User: The target is inositol-1-monophosphatase from Actinomycetota.

Target sequence: MHRWMHDLRRPRRYWGGDPCCRWRCDCGGAHAAGDERVGGRRGRPCRRHVSADLAELLALAQAAVDAVAPGLAAPDARGDLGIDTKSSSTDMVTAMDRWAEETIVGVLLDARPDDGLLGEEGADKASDTGVVWIIDPIDGTTNFIRDLPGFSVSIAARINGVDSVGVVHDPIRSERFTAMIGSGAFCNGEALHVSEPVDLARTVLATGFNYQPAVRAEQARLLANLLPDIADIRRFGGAAIDCCSVACGRLDAYYEVGVQEWDIAAGGLLVREAGGRTLDHRPDGPFVCGSITIFEELVGRLGLTD

Starting minibinder: MREYVAYTKDGETLTYPLDENVLHAFVVYSKEEDKWYLFIIDKEGKLTIEPLEGEITKEEEIS

A model of the two together, with the target as the first chain:
């Protein structure tokens, strides 16, 4: 079932103490008669805690990106990677995707062999640690094929189903976007904040179009309804980069139907950690991200509910 | 004493005291697992995760 998610952009408060057995649970006005607890409170069961070092996970994700970024940025080096150059550009992209995913997986599993994986090119491994790595080795493949800017590597660490670490690297612009849940979003070490457009009329909106013509026709109808009420559109060609552009305030919002979770896991975290919002109606509806000031109006215009 | 409070749909409250070592604490929903968690991040960046029972409808800080 598709359920709403909390807004993770709010300022976080300090919580203290040893996490095991120090927590208090109180039953509000719904407390059943005769249910007694020590000190008049209702205790929660002590559960096995999951611990992770977010900085270590981020460092590992960045090491994995470092292992592939030169090969993605340098077309001349592709033959040196053993990529079959006798084939079509589609076959070359498939080989580059597979090489990049295998390289990333190698770096991640050398350090953390019991983590799970979910990758575009078929990595699929259950987690024994609660950590699952979400990998899109090349987001924006049309741009990659055509030697255009606007492609990236995207890696997220998902902990107990919550995207908690994210890295998106644009090898053409040399921009490294990073986030840890609760700790903000950064590009090349500089803190990011979403924009604050005063209304939808001043919104620069990004979207993307599916390669299936029937899906594009539906996307075109939706966009035609929005265009009179926004400032402009952008169509850069990569979901992860569009999310990063929202996170850094270059764009005010982004939405797209047909993106996969590896396209938006890291980028969605980046938007949230930069003070923006996300809404995920996949697989049948769009992913949406944007500045807090216009997010509810945009979501309403898209016919969505939280 | 400052406290972080989460409210469940069934009217229960979950109260966590704030102390010096906790940098951030917040509840989050895992759509994939259909489960609520309390995420606690200390000043050293260590994440501790504690599952919550029930649906969380509201959260606030109180003194």
């Amino acid at each position: 079932m598709h359920r709403w998610m909390h807004d993770l952009r709010r300022p976080r408060r300090y919580w203290g103490g040893d996490p095991c057995c120090r927590w208090r649970c109180d039953c509000g006005g719904a407390h059943a008669a005769g249910d007694e607890r020590v000190g008049g409170r209702r205790g929660r069961p002590c559960r096995r805690h999951v611990s992770a070092d977010l900085a270590e996970l981020l460092a590992l994700a960045q090491a994995a990106v470092d292992a592939v970024a030169p090969g993605l940025a340098a077309p001349d080096a592709r033959g040196d990677l053993g990529i079959d150059t006798k084939s079509s550009s589609t076959d070359m992209v498939t080989a580059m995707d597979r090489w990049a995913e295998e390289t990333i997986v190698g770096v991640l599993l050398d350090a953390r062999p019991d983590d799970g994986l979910l990758g575009e090119e078929g990595a699929d491994k259950a987690s024994d640690t609660g950590v699952v790595w979400i990998i899109d080795p090349i987001d924006g493949t049309t741009n990659f094929i055509r030697d255009l800017p606007g492609f990236s590597v995207s890696i997220a660490a998902r902990i107990n189903g919550v995207d908690s670490v994210g890295v998106v690297h644009d090898p053409i612009r040399s921009e490294r976007f990073t986030a840890m849940i609760g700790s903000g979003a950064f590009c090349n070490g500089e803190a990011l904040h979403v924009s604050e457009p005063v209304d939808l009329a001043r919104t620069v909106l990004a979207t993307g179009f599916n390669y299936q013509p029937a899906v594009r026709a539906e996307q075109a109808r939706l966009l035609a309804n929005l265009l009179p009420d926004i400032a402009d559109i952008r169509r850069f060609g990569g979901a992860a980069i569009d999310c990063c552009s929202v996170a850094c305030g270059r764009l005010d919002a982004y939405y797209e139907v047909g993106v996969q979770e590896w396209d938006i896991a890291a980028g969605g975290l980046l938007v949230r950690e930069a003070g923006g919002r996300t809404l995920d109606h996949r697989p049948d509806g769009p992913f949406v991200c944007g500045s807090i000031t216009i997010f509810e109006e945009l979501v309403g215009r898209l016919g969505l509910t939280d | 004493m400052r406290e972080y409070v989460a409210y469940t749909k069934d009217g229960e409250t979950l109260t966590y005291p704030l102390d010096e070592n906790v940098l951030h604490a917040f509840v989050v929903y895992s759509k994939e697992e259909d489960k609520w968690y309390l995420f606690i991040i200390d000043k050293e960046g260590k994440l501790t995760i504690e599952p919550l029972e029930g649906e969380i409808t509201k959260e606030e800080e109180i003194s």

All structures and binding effects here are computed rather than measured, so they may be mistaken.

The first mutant is T15I/Y29E. Binder T15, on strand 2, grazes target W15, and Y29, on strand 3, has no steady partner. Is the prediction better, worse or a tie?

Reply: A tie, so the starting design remains the template. I15 lies against target R12 and Y14 and forms backbone hydrogen bonds with R13 and W15, while E29 brushes V162. As the pose shifts, binder E12 gains a salt bridge to target R13, but binder I49 and P51 lose their packing. The gains and losses may cancel.

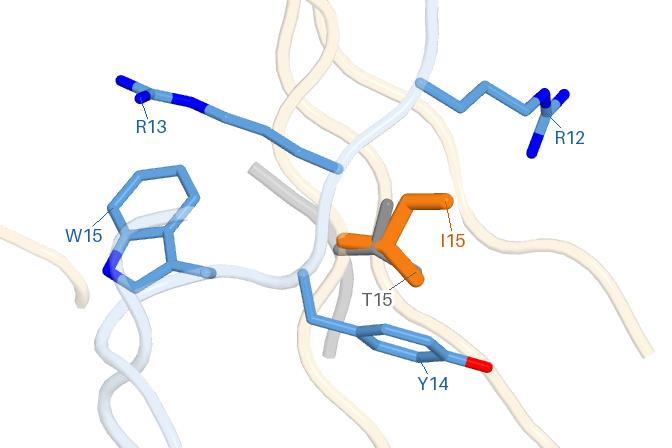
T15I near target R12, R13, Y14 and W15, with the old binder laid onto the new pose: old side chain gray, new one orange, target residues blue. In every panel, a dashed line is a polar contact in that particular model; the text counts only contacts that most of the models share.

User: Binder F26, on strand 3, rests against target R12, I181 and G182, and Y37, on strand 4, against N160. Could F26W/Y37F weaken the interaction?

Reply: Yes, it likely does, and the template stays. No reliable pose emerges. Tryptophan may be too bulky beside target I181, or the tyrosine hydroxyl may matter near the polar N160; the pair cannot separate these explanations.

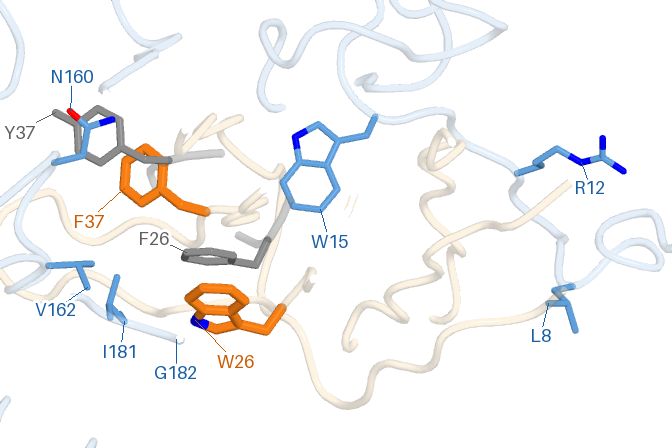
F26W and Y37F with target residues including R12, N160, I181 and G182.

User: Binder P51, on strand 5, contacts target R47, which the loop residue E53 only skims. Does P51E/E53M weaken the predicted interaction?

Reply: No, it tightens in the model, and this becomes the template. E51 still lies against R47, and M53 grazes target R44. The binder shifts, bringing its Y4, L14 and L52 onto target W23. Glutamate suits an arginine neighbor, and covering the tryptophan ring could help, but neither replacement can be credited alone.

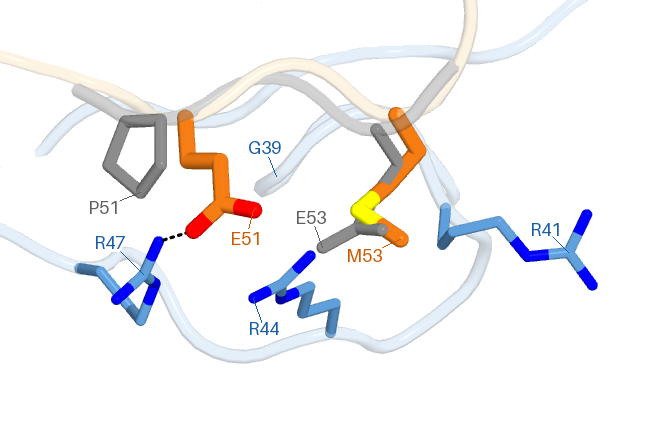
P51E and E53M near target R41, R44 and R47.

User: In R2L/E50D, binder loop residue R2 starts in light contact with target W15 and G16, and E50, on strand 5, with P19, C21, W23, C46 and R47. Which tag is predicted: better, worse or tie?

Reply: Worse, so neither is kept. The complex is too uncertain to read. Aspartate keeps the charge but has less reach, perhaps too little for target R47, though losing the binder's arginine could also be responsible.

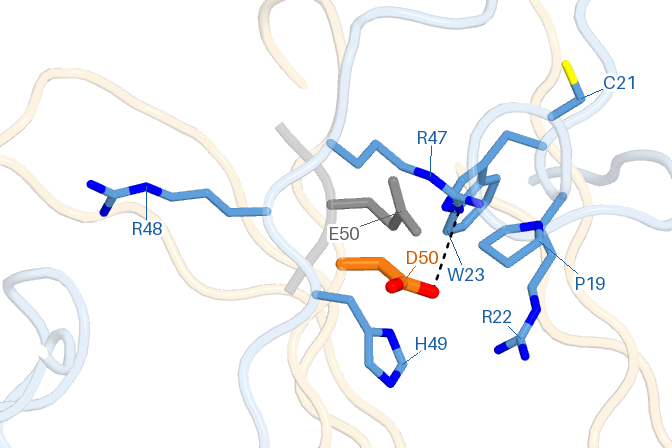
E50D amid target P19, C21, W23 and R47.

User: Binder A25, on strand 3, shares a backbone hydrogen bond with target W15, and L52, in a loop, sits against W23. Could A25E/L52M weaken binding?

Reply: Yes, a large loss is predicted, and the template stands. The binder finds no dependable placement. A larger, charged side chain at 25 might disrupt the backbone pairing, and flexible methionine might fit the tryptophan less well than leucine.

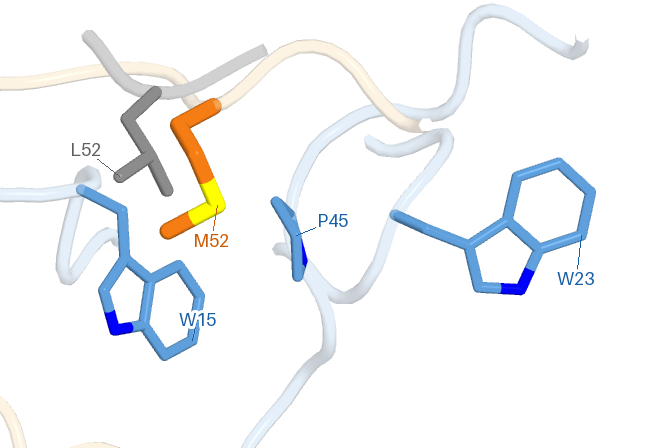
L52M with target W15, W23 and P45.

User: Binder H24, on strand 3, hydrogen-bonds to the backbones of target Y14, G16 and G182 and leans on Y14, W15 and G182. T48, on strand 5, brushes H49 and S51. Does H24M/T48M weaken the modelled interaction?

Reply: Yes, and both replacements are dropped. With no trustworthy pose, the cause is a guess: methionine is long and lacks the good hydrogen-bonding groups of histidine and threonine, which could matter at either site.

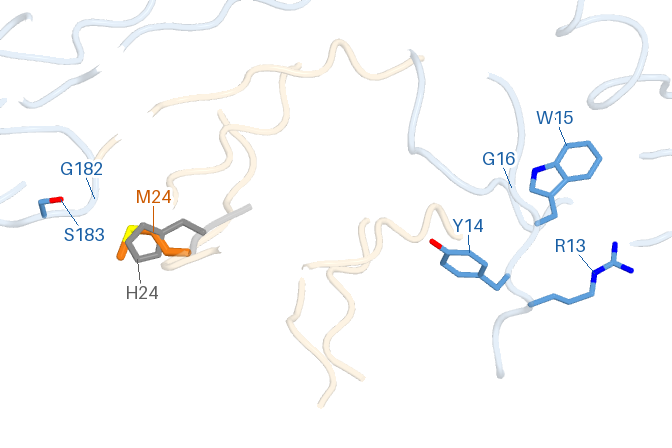
H24M near target Y14, W15, G16 and G182.

User: Binder D34, on strand 4, forms a salt bridge with target R3, while T57, on strand 6, has no lasting contact. How would you tag D34Q/T57E?

Reply: As a predicted tie, leaving the template unchanged. The pose moves, and neither Q34 nor E57 holds on to the target. The salt bridge seems dispensable, unless the other replacement offsets its loss.

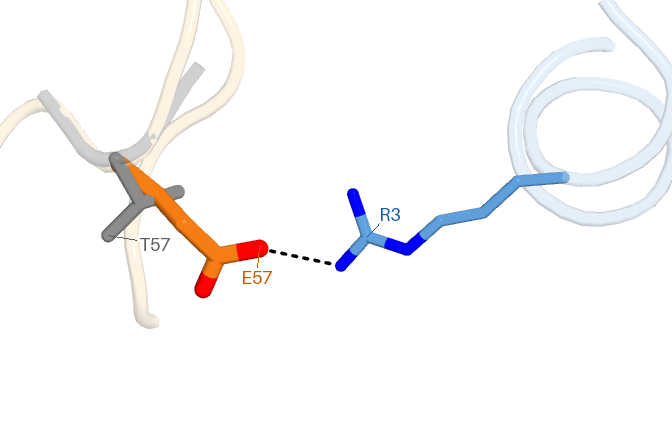
T57E and target R3, with the old binder laid onto the new pose.

User: Binder V28, on strand 3, meets target V162, and E51 lies along R47. Could V28T/E51I weaken the interaction?

Reply: Yes, it probably weakens it, so the template stays. The binding geometry becomes uncertain. Threonine would put a hydroxyl against a nonpolar valine, and isoleucine removes a negative charge beside an arginine. Either mismatch could account for it.

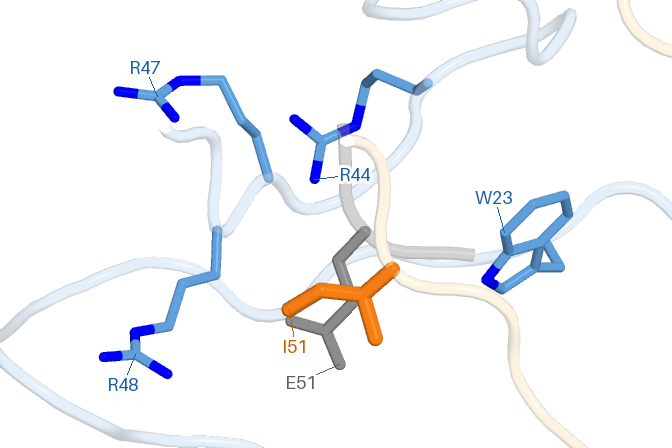
E51I near target W23, R44, R47 and R48.

User: On binder strand 4, W36 grazes target R3, and I40 rests on G16 and G17. Does W36Y/I40T weaken predicted binding?

Reply: Yes, sharply, and neither is carried forward. No convincing complex is found. Both replacements shrink a hydrophobic side chain and add a hydroxyl, which might loosen the interface or the binder's own fold.

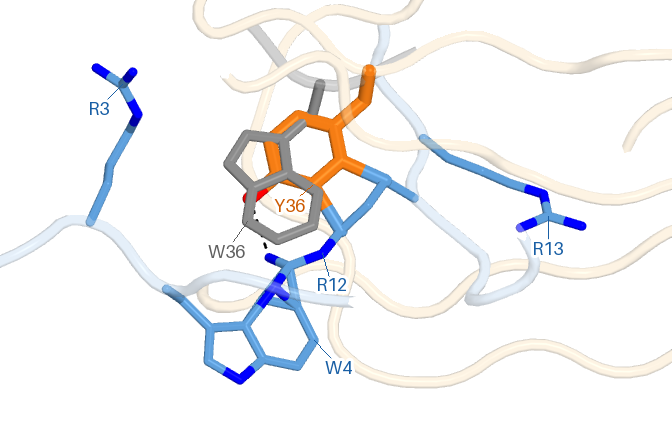
W36Y with target R3, W4, R12 and R13.

User: Next is H24S/Y29E. Binder H24 still engages target Y14, W15, G16 and G182, and Y29 has no regular partner. Better, worse or tie?

Reply: Better, by prediction, and it becomes the template. S24 only brushes target G182, and E29 brushes V162. In the shifted pose, binder L14 meets target W15, while T15 loses a backbone bond to target R24 and E51 its packing against R47.

These contacts don't explain the gain. Y29E appeared in an earlier tie, which hints at S24 without isolating it. A small polar residue may let the strand settle where histidine or methionine would crowd it.

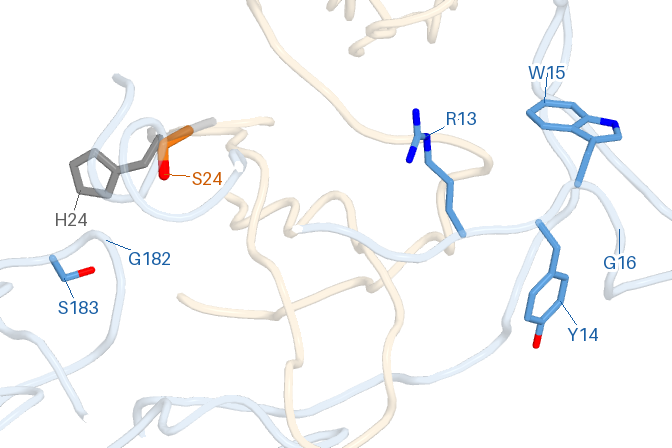
H24S beside target Y14, W15, G16 and G182.

User: Binder E12, on strand 2, has no stable contact, and F26 now lies against target W4, I181 and G182. Could E12S/F26V weaken the interaction?

Reply: Unlikely; it should strengthen it, and both join the template. S12 lightly touches target D26 and C27, and V26 keeps only I181. The pose adjusts: binder L23 reaches target S183, S24 nestles against G182 and hydrogen-bonds to its backbone, and L14 leaves W15.

A compact valine may let the strand approach more closely, consistent with the loss in the mutant carrying tryptophan there. Removing a negative charge near target D26 could also contribute.

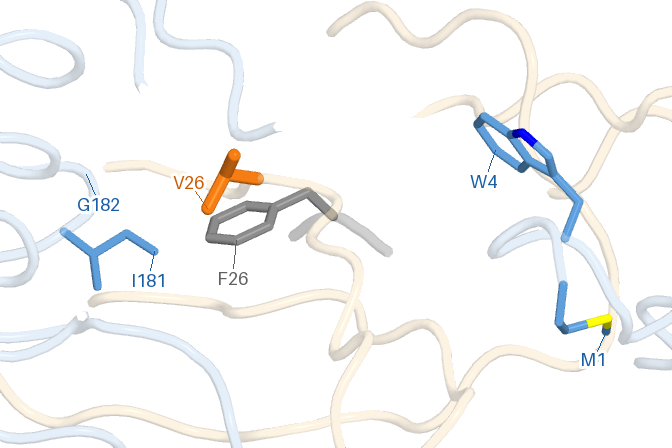
F26V with target M1, W4, I181 and G182.

User: Binder Y4, on strand 1, now makes only glancing contact with target W23. Does Y4K weaken the modelled interaction?

Reply: No, it is predicted to tighten, and K4 enters the template. The pose shifts, but lysine also just skims W23. The gain belongs to this lone replacement, although the contacts don't reveal why.

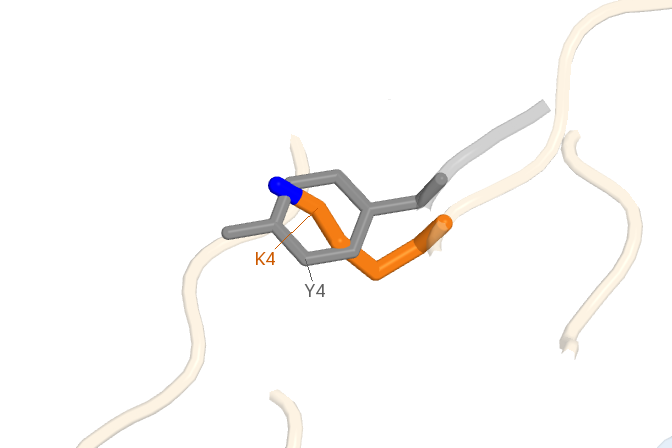
Y4K, with no target residue close enough to be drawn.

User: Binder P17, on strand 2, rests against target R22, and E29 brushes V162. What tag does P17V/E29P get?

Reply: A computed tie, so the template is retained. V17 grazes target C21 and R22, and P29 grazes G161 and V162. After a shift, binder K31 gains a backbone bond to target G161 and a salt bridge to D163, but approaches the like-charged R158, while binder E33 leaves N160. These effects plausibly balance.

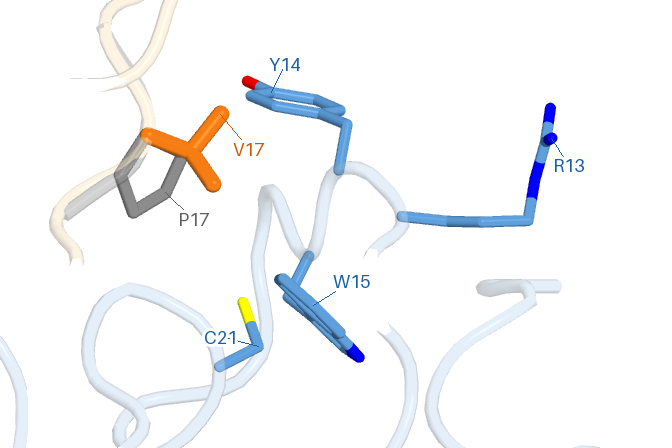
P17V with target R13, Y14, W15 and C21, the old binder laid onto the new pose.

User: Binder M53, in its loop, lightly touches target G34 and R44. Could M53E, restoring the original residue, weaken the interaction?

Reply: Unlikely; it should stay similar, and the template keeps M53. The pose shifts, and E53 has no steady partner. Methionine seems to add little here. That hints that P51E drove their joint gain, though the template has changed since.

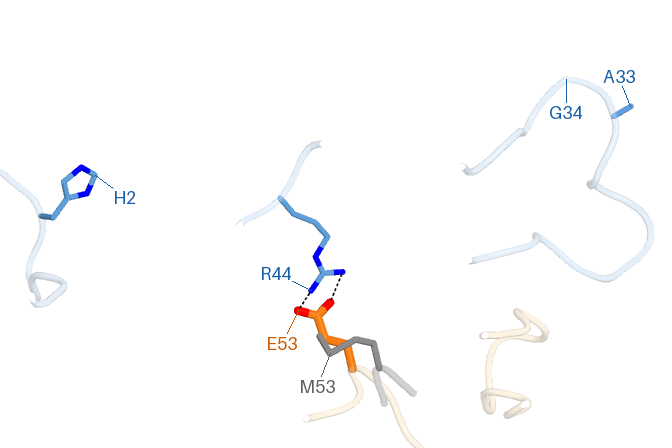
M53E near target H2, A33, G34 and R44.

User: Which design comes out best, and what does this target want?

Reply: The best carries Y4K/E12S/H24S/F26V/Y29E/P51E/E53M. It is predicted to bind far better than the start, with a confidently modelled interface.

Final sequence: MREKVAYTKDGSTLTYPLDENVLSAVVVESKEEDKWYLFIIDKEGKLTIEELMGEITKEEEIS

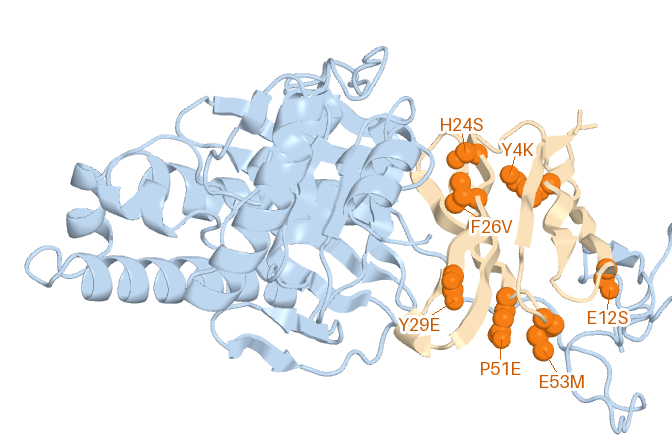
The final complex, target pale blue and binder pale orange, with side chains that differ from the start as orange spheres.

The predictions favor a binder whose strands pair with the target's backbone: binder T13 and T15 with target D26 and R24, and binder G45 and L47 with target L54 and A52. Nonpolar binder residues V26, V28, F39, I41 and L47 cover the patch formed by target L54, I159, V162 and I181, while binder L14, Y16, L38 and L52 surround target W23.

Complementary charges accompany this packing. Binder E3, D19, E32 and E50 pair with target R24, R22, R158 and R47, respectively, and binder K46 with target D53. Many of these positions were never varied, so their roles rest on the modelled structure.

Near target I181 and G182, the predictions favor small side chains, polar at binder 24 and nonpolar at 26. They also favor lysine over tyrosine at 4 and lean toward glutamate at 51, while 29, 34, 53 and 57 look tolerant. They argue against bulk at 24 or 26, polar replacements at 28 or 40, and shortening E50, though each warning comes from paired replacements. The combinations most clearly to avoid are A25E/L52M and W36Y/I40T.